The target is an RNA polymerase sigma-70 factor from Odoribacteraceae, or possibly one domain of it. Sigma factors direct bacterial RNA polymerase to promoters. The site is a largely helical surface in the C-terminal half of the chain, mixing aliphatic, aromatic and charged side chains.

Target sequence: MVTIKDTTLIKSFNEGDPMAFKVIFDRYYKILCSYTYHFIRTPYAVDDIVQDIFVALWNRREKFDCIEKISSFLFVSARNACLNHAKHEQMKAAKLKEFVAQTDEAVYDDYIIMAEFDQKLNHWLESLPTECRKIIDMSVSGMKNDEIAKALNISINTVKNQKVKGFKILKELYKDEYLTILFYIFISLGAK

The starting design is a 64-residue minibinder that meets this site mainly through its first helix: MKVTRKQYERIERLGIAAIKRIAQLEAIIMNDDPEEALKDYKKLVKKGSKKLRKRMKEEFEIVD

Backbone model:
């Protein structure tokens, strides 16, 4: 049973009460930052990402009829931001390399190196069997298992099994290649 | 392979970052629940880092 506090909170939030927004913000901010931080390599980007998510929540405030939908929106948005961040790392590597020539911050090494790795990871994901890749792509775009199952007219268990299959194949593609991948990155950075 | 301590530490840092990226994708895609995704991510990173360090000891010799 939804508590009376949550029902009142959601109604006030829908109506644009800043104090209701603050209660929701205080409830979720730290865990959302922790979630985002563990998935994004650049700590200073976490604040901006999380702030944008709460701005998006506020702009859609009238669309949520329960706290569970607010929670889902927050974490789906963070999940999407994390996955999109992984896709953009290669583009930033060239620009960050130019920036690094004018700074001495160690965090830029992770950007450059991870952008090249992200490109290789995307290549491996694209090589998965069509059914696995389709389901993984839908998941990357923010769809939950039940939404994917409904869209494809298959069981939730089939969705889960295809995800397991895809990651098993992915792990075989990079099995025992950790050092090979890192050695390629190391050489590509000009260490001889 | 012979590497300096600086090179060894850089290779280790890069390897852990790569492991975290793969763990991130797996944890997020395999778990609808964000708290379960975070728990799974930490387990995946721990397992992968242990494998990486074992393989690095087999492949590299630190020299001055």
């Amino acid at each position: 049973m939804v508590t009376i506090k949550d029902t009142t909170l959601i109604k006030s939030f829908n109506e644009g009460d800043p104090m209701a927004f603050k209660v929701i913000f205080d409830r979720y901010y730290k865990i959302l930052c922790s979630y985002t931080y563990h998935f994004i390599r650049t700590p200073y980007a976490v604040d901006d990402i999380v702030q944008d998510i709460f701005v998006a929540l506020w702009n859609r405030r009238e669309k949520f009829d329960c706290i569970e939908k607010i929670s889902s929106f927050l974490f789906v948005s963070a999940r999407n931001a994390c996955l999109n961040h992984a896709k953009h790392e290669q583009m930033k590597a060239a620009k960050l390399k130019e920036f690094v020539a004018q700074t001495d911050e160690a965090v830029y090494d992770d950007y450059i190196i991870m952008a090249e790795f992200d490109q290789k990871l995307n290549h491996w994901l694209e090589s998965l069997p069509t059914e696995c890749r389709k389901i993984i792509d839908m998941s990357v775009s923010g769809m939950k298992n039940d939404e994917i199952a409904k869209a494809l007219n298959i069981s939730i268990n089939t969705v889960k099994n295809q995800k397991v299959k895809g990651f098993k194949i992915l792990k075989e593609l990079y099995k025992d290649e950790y050092l090979t991948i890192l050695f390629y990155i190391f050489i590509s950075l000009g260490a001889k | 392979m012979k590497v300096t301590r600086k090179q060894y530490e850089r290779i280790e840092r890069l390897g852990i970052a790569a492991i975290k990226r793969i763990a991130q994708l797996e944890a997020i895609i395999m778990n609808d629940d964000p708290e379960e995704a975070l728990k799974d991510y930490k387990k995946l990173v721990k397992k992968g880092s242990k494998k990486l360090r074992k393989r690095m000891k087999e492949e590299f010799e630190i020299v001055d």

All structures and mutational effects here come from computation, and none from experiment. Each round is compared with the parent sequence, the best design up to that point. Mutations are always in the binder, and target residues are identified as such.

## Round 1

I19->V + I29->L gives a poorer predicted binder. Both positions lie in the first helix. V19 still rests on target Y178, but L29 keeps only target V140 and F167 as packing partners, losing I136 and K163. Isoleucine's branching may fit this hydrophobic patch better, though the shorter side chain at 19 could also contribute. The parent sequence stays.

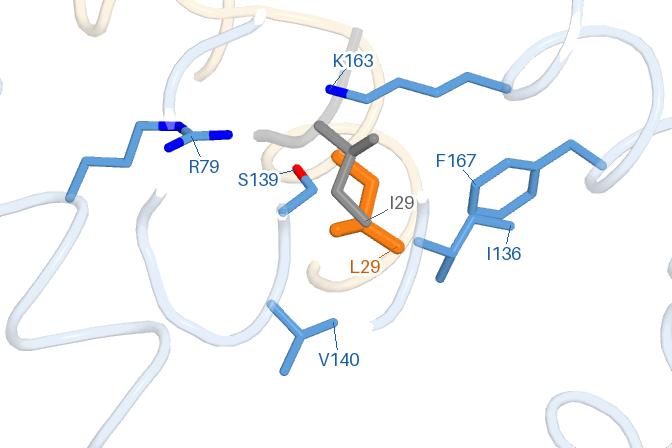
Binder I29->L near target I136, V140, K163 and F167, with the old side chain in gray, the new one in orange and target residues in blue. These views use one predicted model apiece and draw its polar contacts as dashes; some don't hold up in repeat predictions, and the text doesn't count them.

## Round 2

With I11->L + L38->K, predicted binding is stronger. In the first helix, I11 touches target F186, whereas L11 reaches both F183 and F186. Position 38, in the second helix, has no lasting target contact either way. Leucine's fit against two aromatic rings is a plausible explanation, although the binder also shifts and the salt bridge from its R13 to target D110 opens. Both mutations are carried forward.

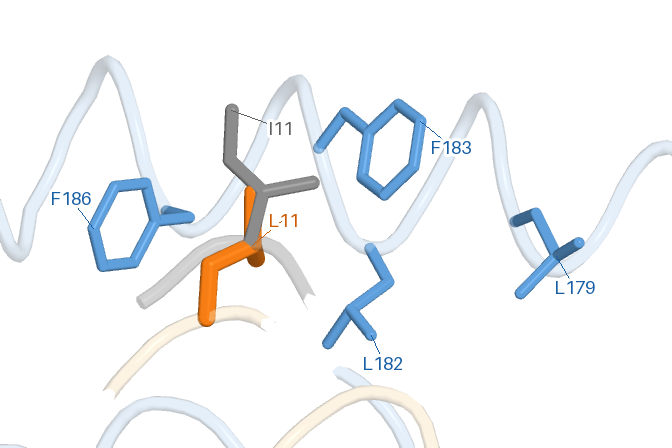
Binder I11->L beside target L179, L182, F183 and F186.

## Round 3

L14->F + R21->T ranks far lower, and the variant cannot be placed reliably on the target. In the parent sequence, L14 nestles among target D110, I113, M114 and F186, while R21 lies across target M114 and F117 and pairs with D118. Phenylalanine may crowd the first spot, and threonine lacks the reach and charge for the second. Neither is kept.

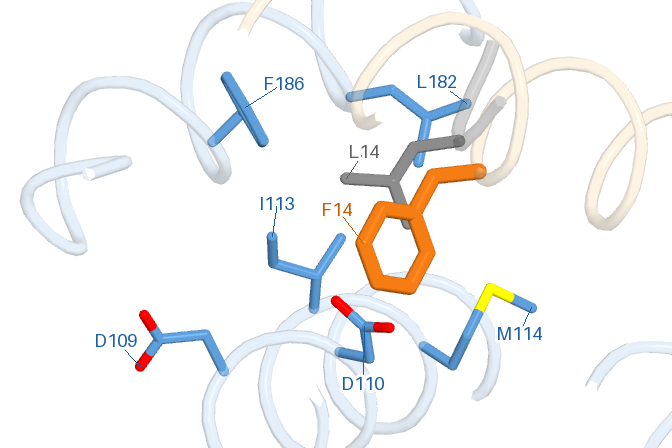
Binder L14->F among target D110, I113, M114 and F186.

## Round 4

Q7->E + D32->N makes predicted binding much weaker. Q7, in the first helix, only grazes target F186 and A191, and E7 has no stable partner. In the binder's loop, N32 preserves the hydrogen bond to the backbone of target N145. Farther away, binder K51 loses its salt bridge to target D176. The local contacts do little to explain so large a drop, and the pair is discarded.

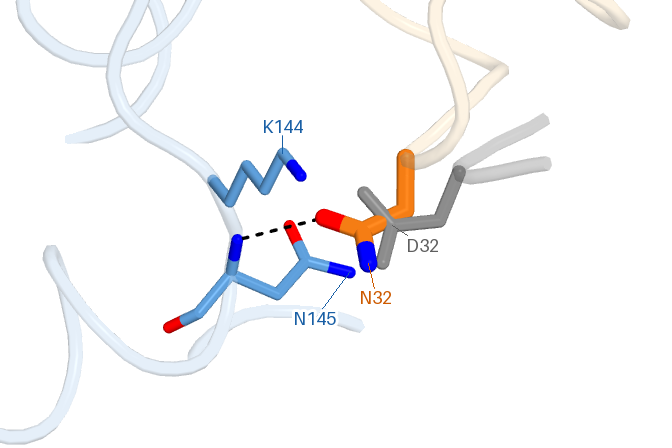
Binder D32->N next to target K144 and N145.

## Round 5

I28->L + D32->Y improves predicted binding. Near the end of the first helix, I28 leans on target S139; L28 instead makes a backbone hydrogen bond to it and touches V140. Y32 extends aspartate's contact with target N145 across K144 to D146, hydrogen bonding to N145 backbone to backbone and also to D146. A ring with a polar tip seems suited to covering this polar edge, but either mutation could be responsible. Both enter the parent sequence.

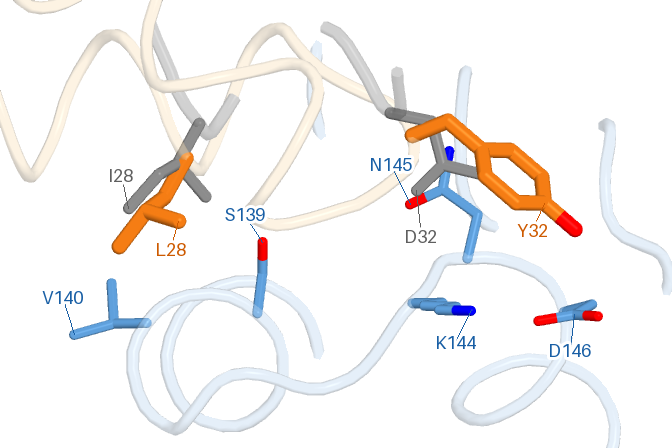
Binder I28->L and D32->Y with target S139, V140, K144, N145 and D146.

## Round 6

For L11->I + P34->A, the predicted effect is negative. Isoleucine at 11 retains target F186 but gives up F183, reversing the gain seen in round 2. At the start of the second helix, alanine loses proline's contact with target G142, and nearby Y32 loses its backbone bond to target N145. Proline's rigidity may help hold this turn. L11 and P34 remain.

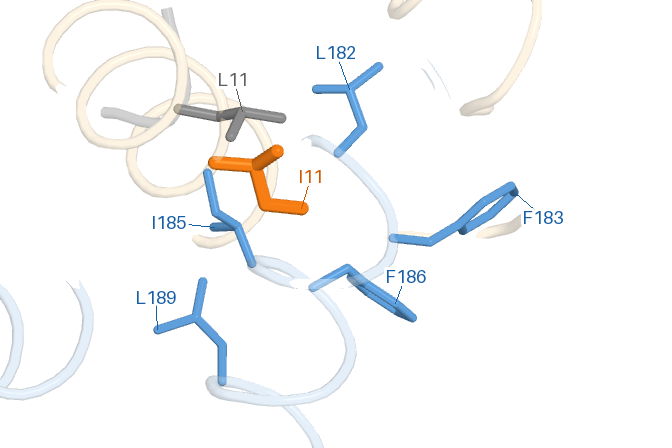
Binder L11->I near target F183, I185 and F186.

## Round 7

L25->T + E26->L produces a far poorer predicted binder, with no dependable binding position. In the parent sequence, L25 meets target L125, and E26 lies against target F167, forming a salt bridge with K171 and a hydrogen bond with Y174. The mutations put a polar group at a hydrophobic contact and a hydrocarbon at a charged one, and either mismatch could be costly. Both are dropped.

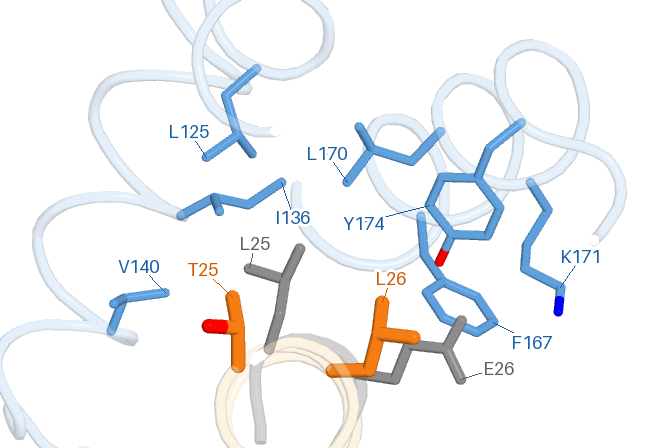
Binder L25->T and E26->L, laid onto the parent sequence's pose, near target L125, F167, K171 and Y174.

## Round 8

L11->I + Y32->D ranks lower. The binder shifts, and I11 touches target I185 in place of F183 and F186. D32 still contacts target K144 and N145 but loses D146, whose negative charge would offer aspartate little attraction. The result fits a preference for leucine at 11 and tyrosine at 32 without separating them. The parent sequence is unchanged.

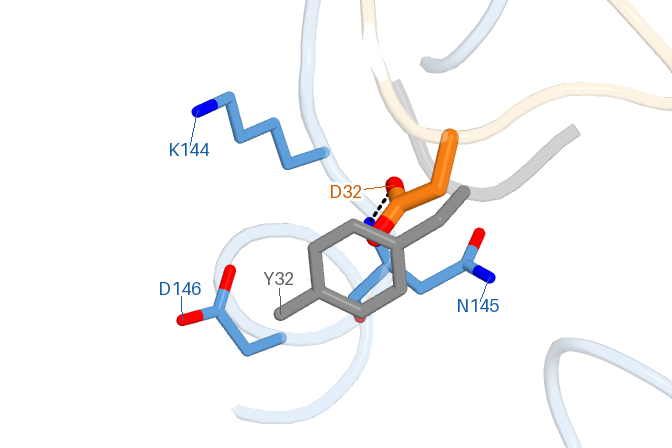
Binder Y32->D beside target K144, N145 and D146.

## Round 9

With A18->L + E26->D, predicted binding is sharply reduced, and the model settles on no trustworthy arrangement. A18 sits directly against target F117, where leucine may be too bulky. Aspartate retains the charge of E26 but is one carbon shorter, perhaps too short to reach target K171 and Y174. Neither goes forward.

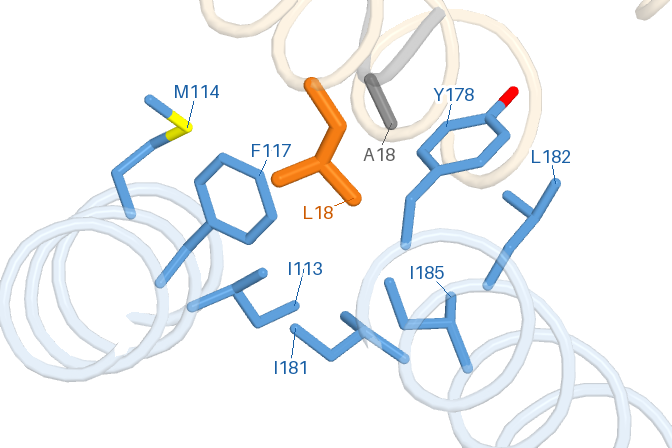
Binder A18->L near target M114, F117, Y178 and L182.

## Round 10

I19->Q + I22->W has a large negative predicted effect. Q19 gives up isoleucine's contact with target L179 and merely brushes Y174 and Y178. W22 trades target F117 and Y178 for F167, L170 and K171, while binder E26 loses its salt bridge to K171. The large ring may intrude on that pairing, so new contacts need not mean a better fit. Both isoleucines stay.

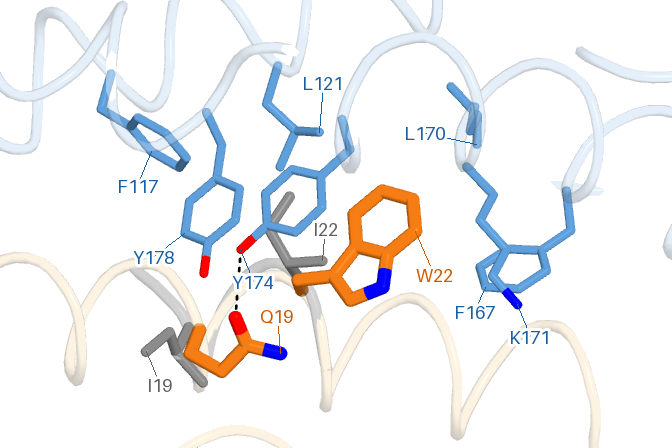
Binder I19->Q and I22->W with target F117, F167, K171, Y174 and Y178.

## Round 11

L11->Q + R21->S ranks much lower, leaving the binder's placement uncertain. Glutamine brings a polar amide to the position facing target F183 and F186, and serine cannot reach target D118 as arginine does. As in round 3, losing R21 accompanies a large drop, though again with a second mutation. The pair is set aside.

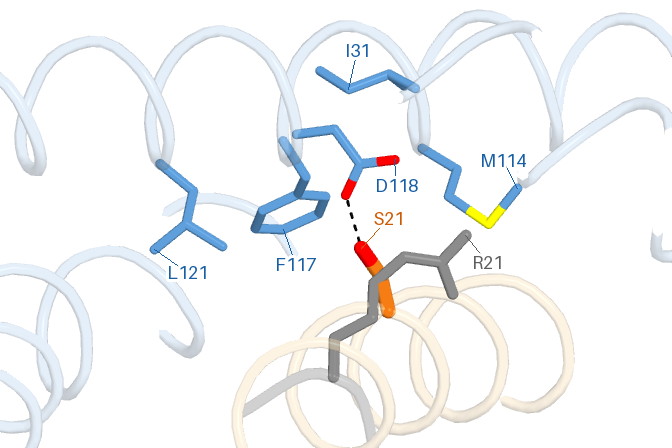
Binder R21->S near target M114, F117 and D118.

## Round 12

Predicted binding is far weaker with L14->F + M30->L, and no reliable complex emerges. M30, at the end of the first helix, normally touches target F167. Phenylalanine at 14 has now given this result with two different companions, which suggests that the space by target I113, M114 and F186 accommodates the ring poorly. The parent sequence stands.

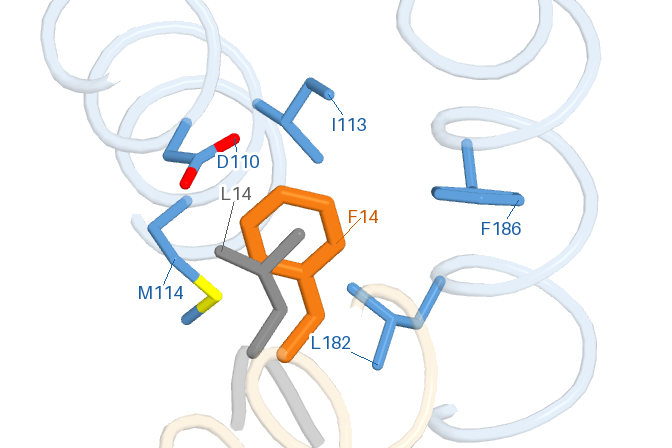
Binder L14->F with target I113, M114, L182 and F186.

## Round 13

Q24->R + F60->W gives a better predicted binder. Q24, in the first helix, has no persistent target contact, whereas the longer arginine hydrogen bonds to the backbone of target V140. In the binder's second strand, W60 keeps phenylalanine's contacts with target F183 and I187 and adds F186, which binder Q7 now also rests against. Both the new bond and the broader aromatic cover could help, and both mutations are adopted.

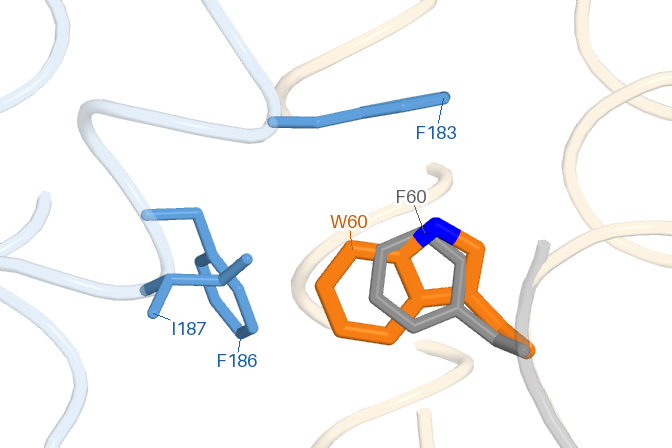
Binder F60->W against target F183, F186 and I187.

## Round 14

M30->N + Y32->D greatly reduces predicted binding. N30 still touches target F167, but offers the ring a polar amide in place of methionine's hydrophobic chain. D32 again loses target D146. The binder shifts, and at its far end L11 leaves target F183, so the cost may be spread along the helix. Neither mutation is retained.

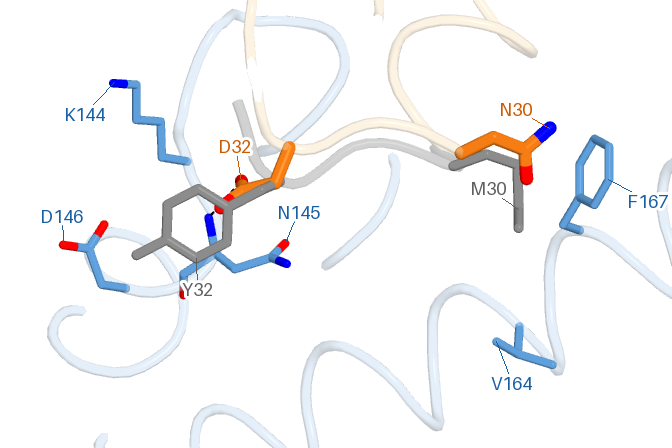
Binder M30->N and Y32->D near target N145, D146 and F167.

## Round 15

E26->V + M30->I is a much poorer predicted binder. I30 maintains contact with target F167, but V26 only skims that ring and cannot bond to target K171 or Y174. Both new residues are also beta-branched, which helices tend to disfavor. Together with rounds 7 and 9, this suggests that position 26 needs both length and charge. E26 and M30 stay.

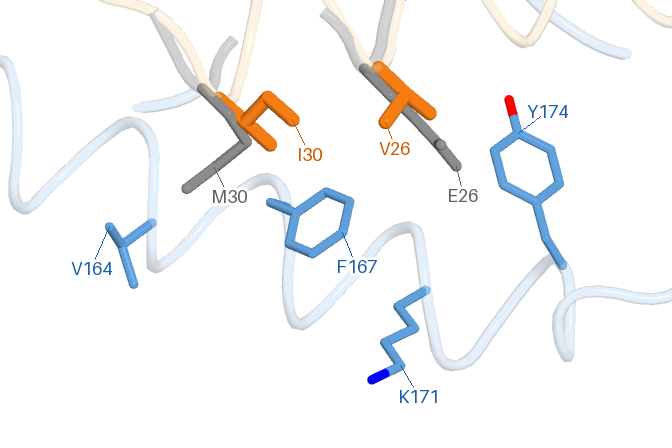
Binder E26->V and M30->I beside target F167, K171 and Y174.

## Round 16

Q7->M + L14->R ranks far lower, with no convincing placement on the target. Methionine replaces a glutamine resting on target F186. Arginine at 14 could in principle pair with target D110, but it also brings bulk and charge among I113, M114 and F186. As with phenylalanine, a poor fit in leucine's space is a likely cause. Both mutations are left out.

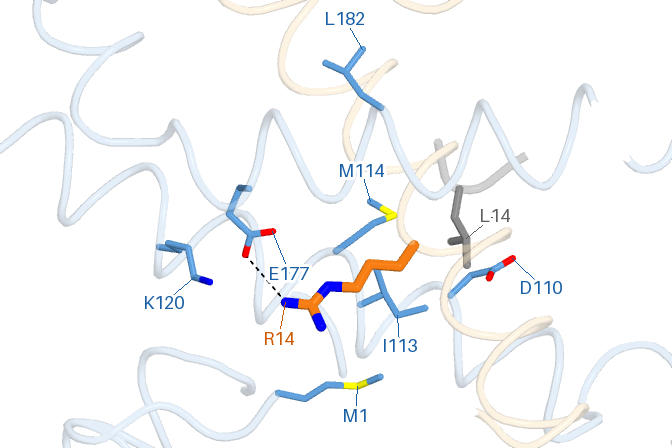
Binder L14->R near target D110, I113 and M114.

## What the target wants

The best design comes from round 13 and is a far better predicted binder than the start, with a confidently modelled interface. It carries I11->L + Q24->R + I28->L + D32->Y + L38->K + F60->W.

Final sequence: MKVTRKQYERLERLGIAAIKRIARLEALIMNYDPEEAKKDYKKLVKKGSKKLRKRMKEEWEIVD

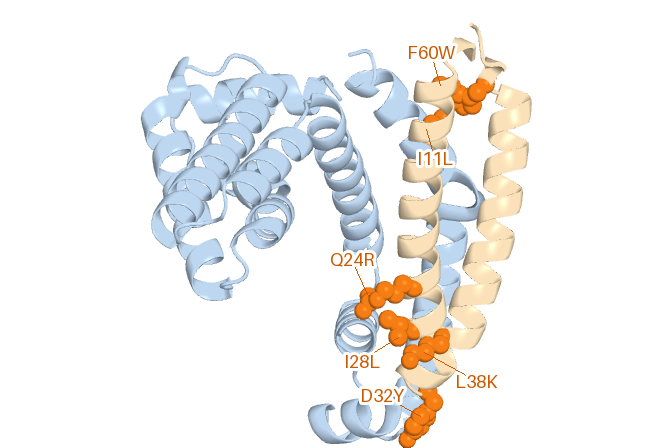
The final complex, with the target in pale blue, the binder in pale orange and side chains that differ from the start as orange spheres.

Because mutations come in pairs, preferences at single positions remain inferences. The predictions favor a first helix with closely fitted hydrophobic side chains: leucine at 11 against target F183 and F186, leucine at 14 by target I113 and M114, and a small alanine at 18 against target F117. Binder I19, I22, L25, L28, I29 and M30 continue this face, and W60 adds cover over target F183, F186 and I187.

Along the edges, the predictions favor long polar side chains: binder R21 for target D118, E26 for target K171 and Y174, R24 for the backbone of target V140, and Y32 for target N145 and D146. They disfavor extra bulk at 14, 18 and 22, polar replacements at 11, 19, 25 and 30, aspartate at 32, and shorter or uncharged residues at 21 and 26.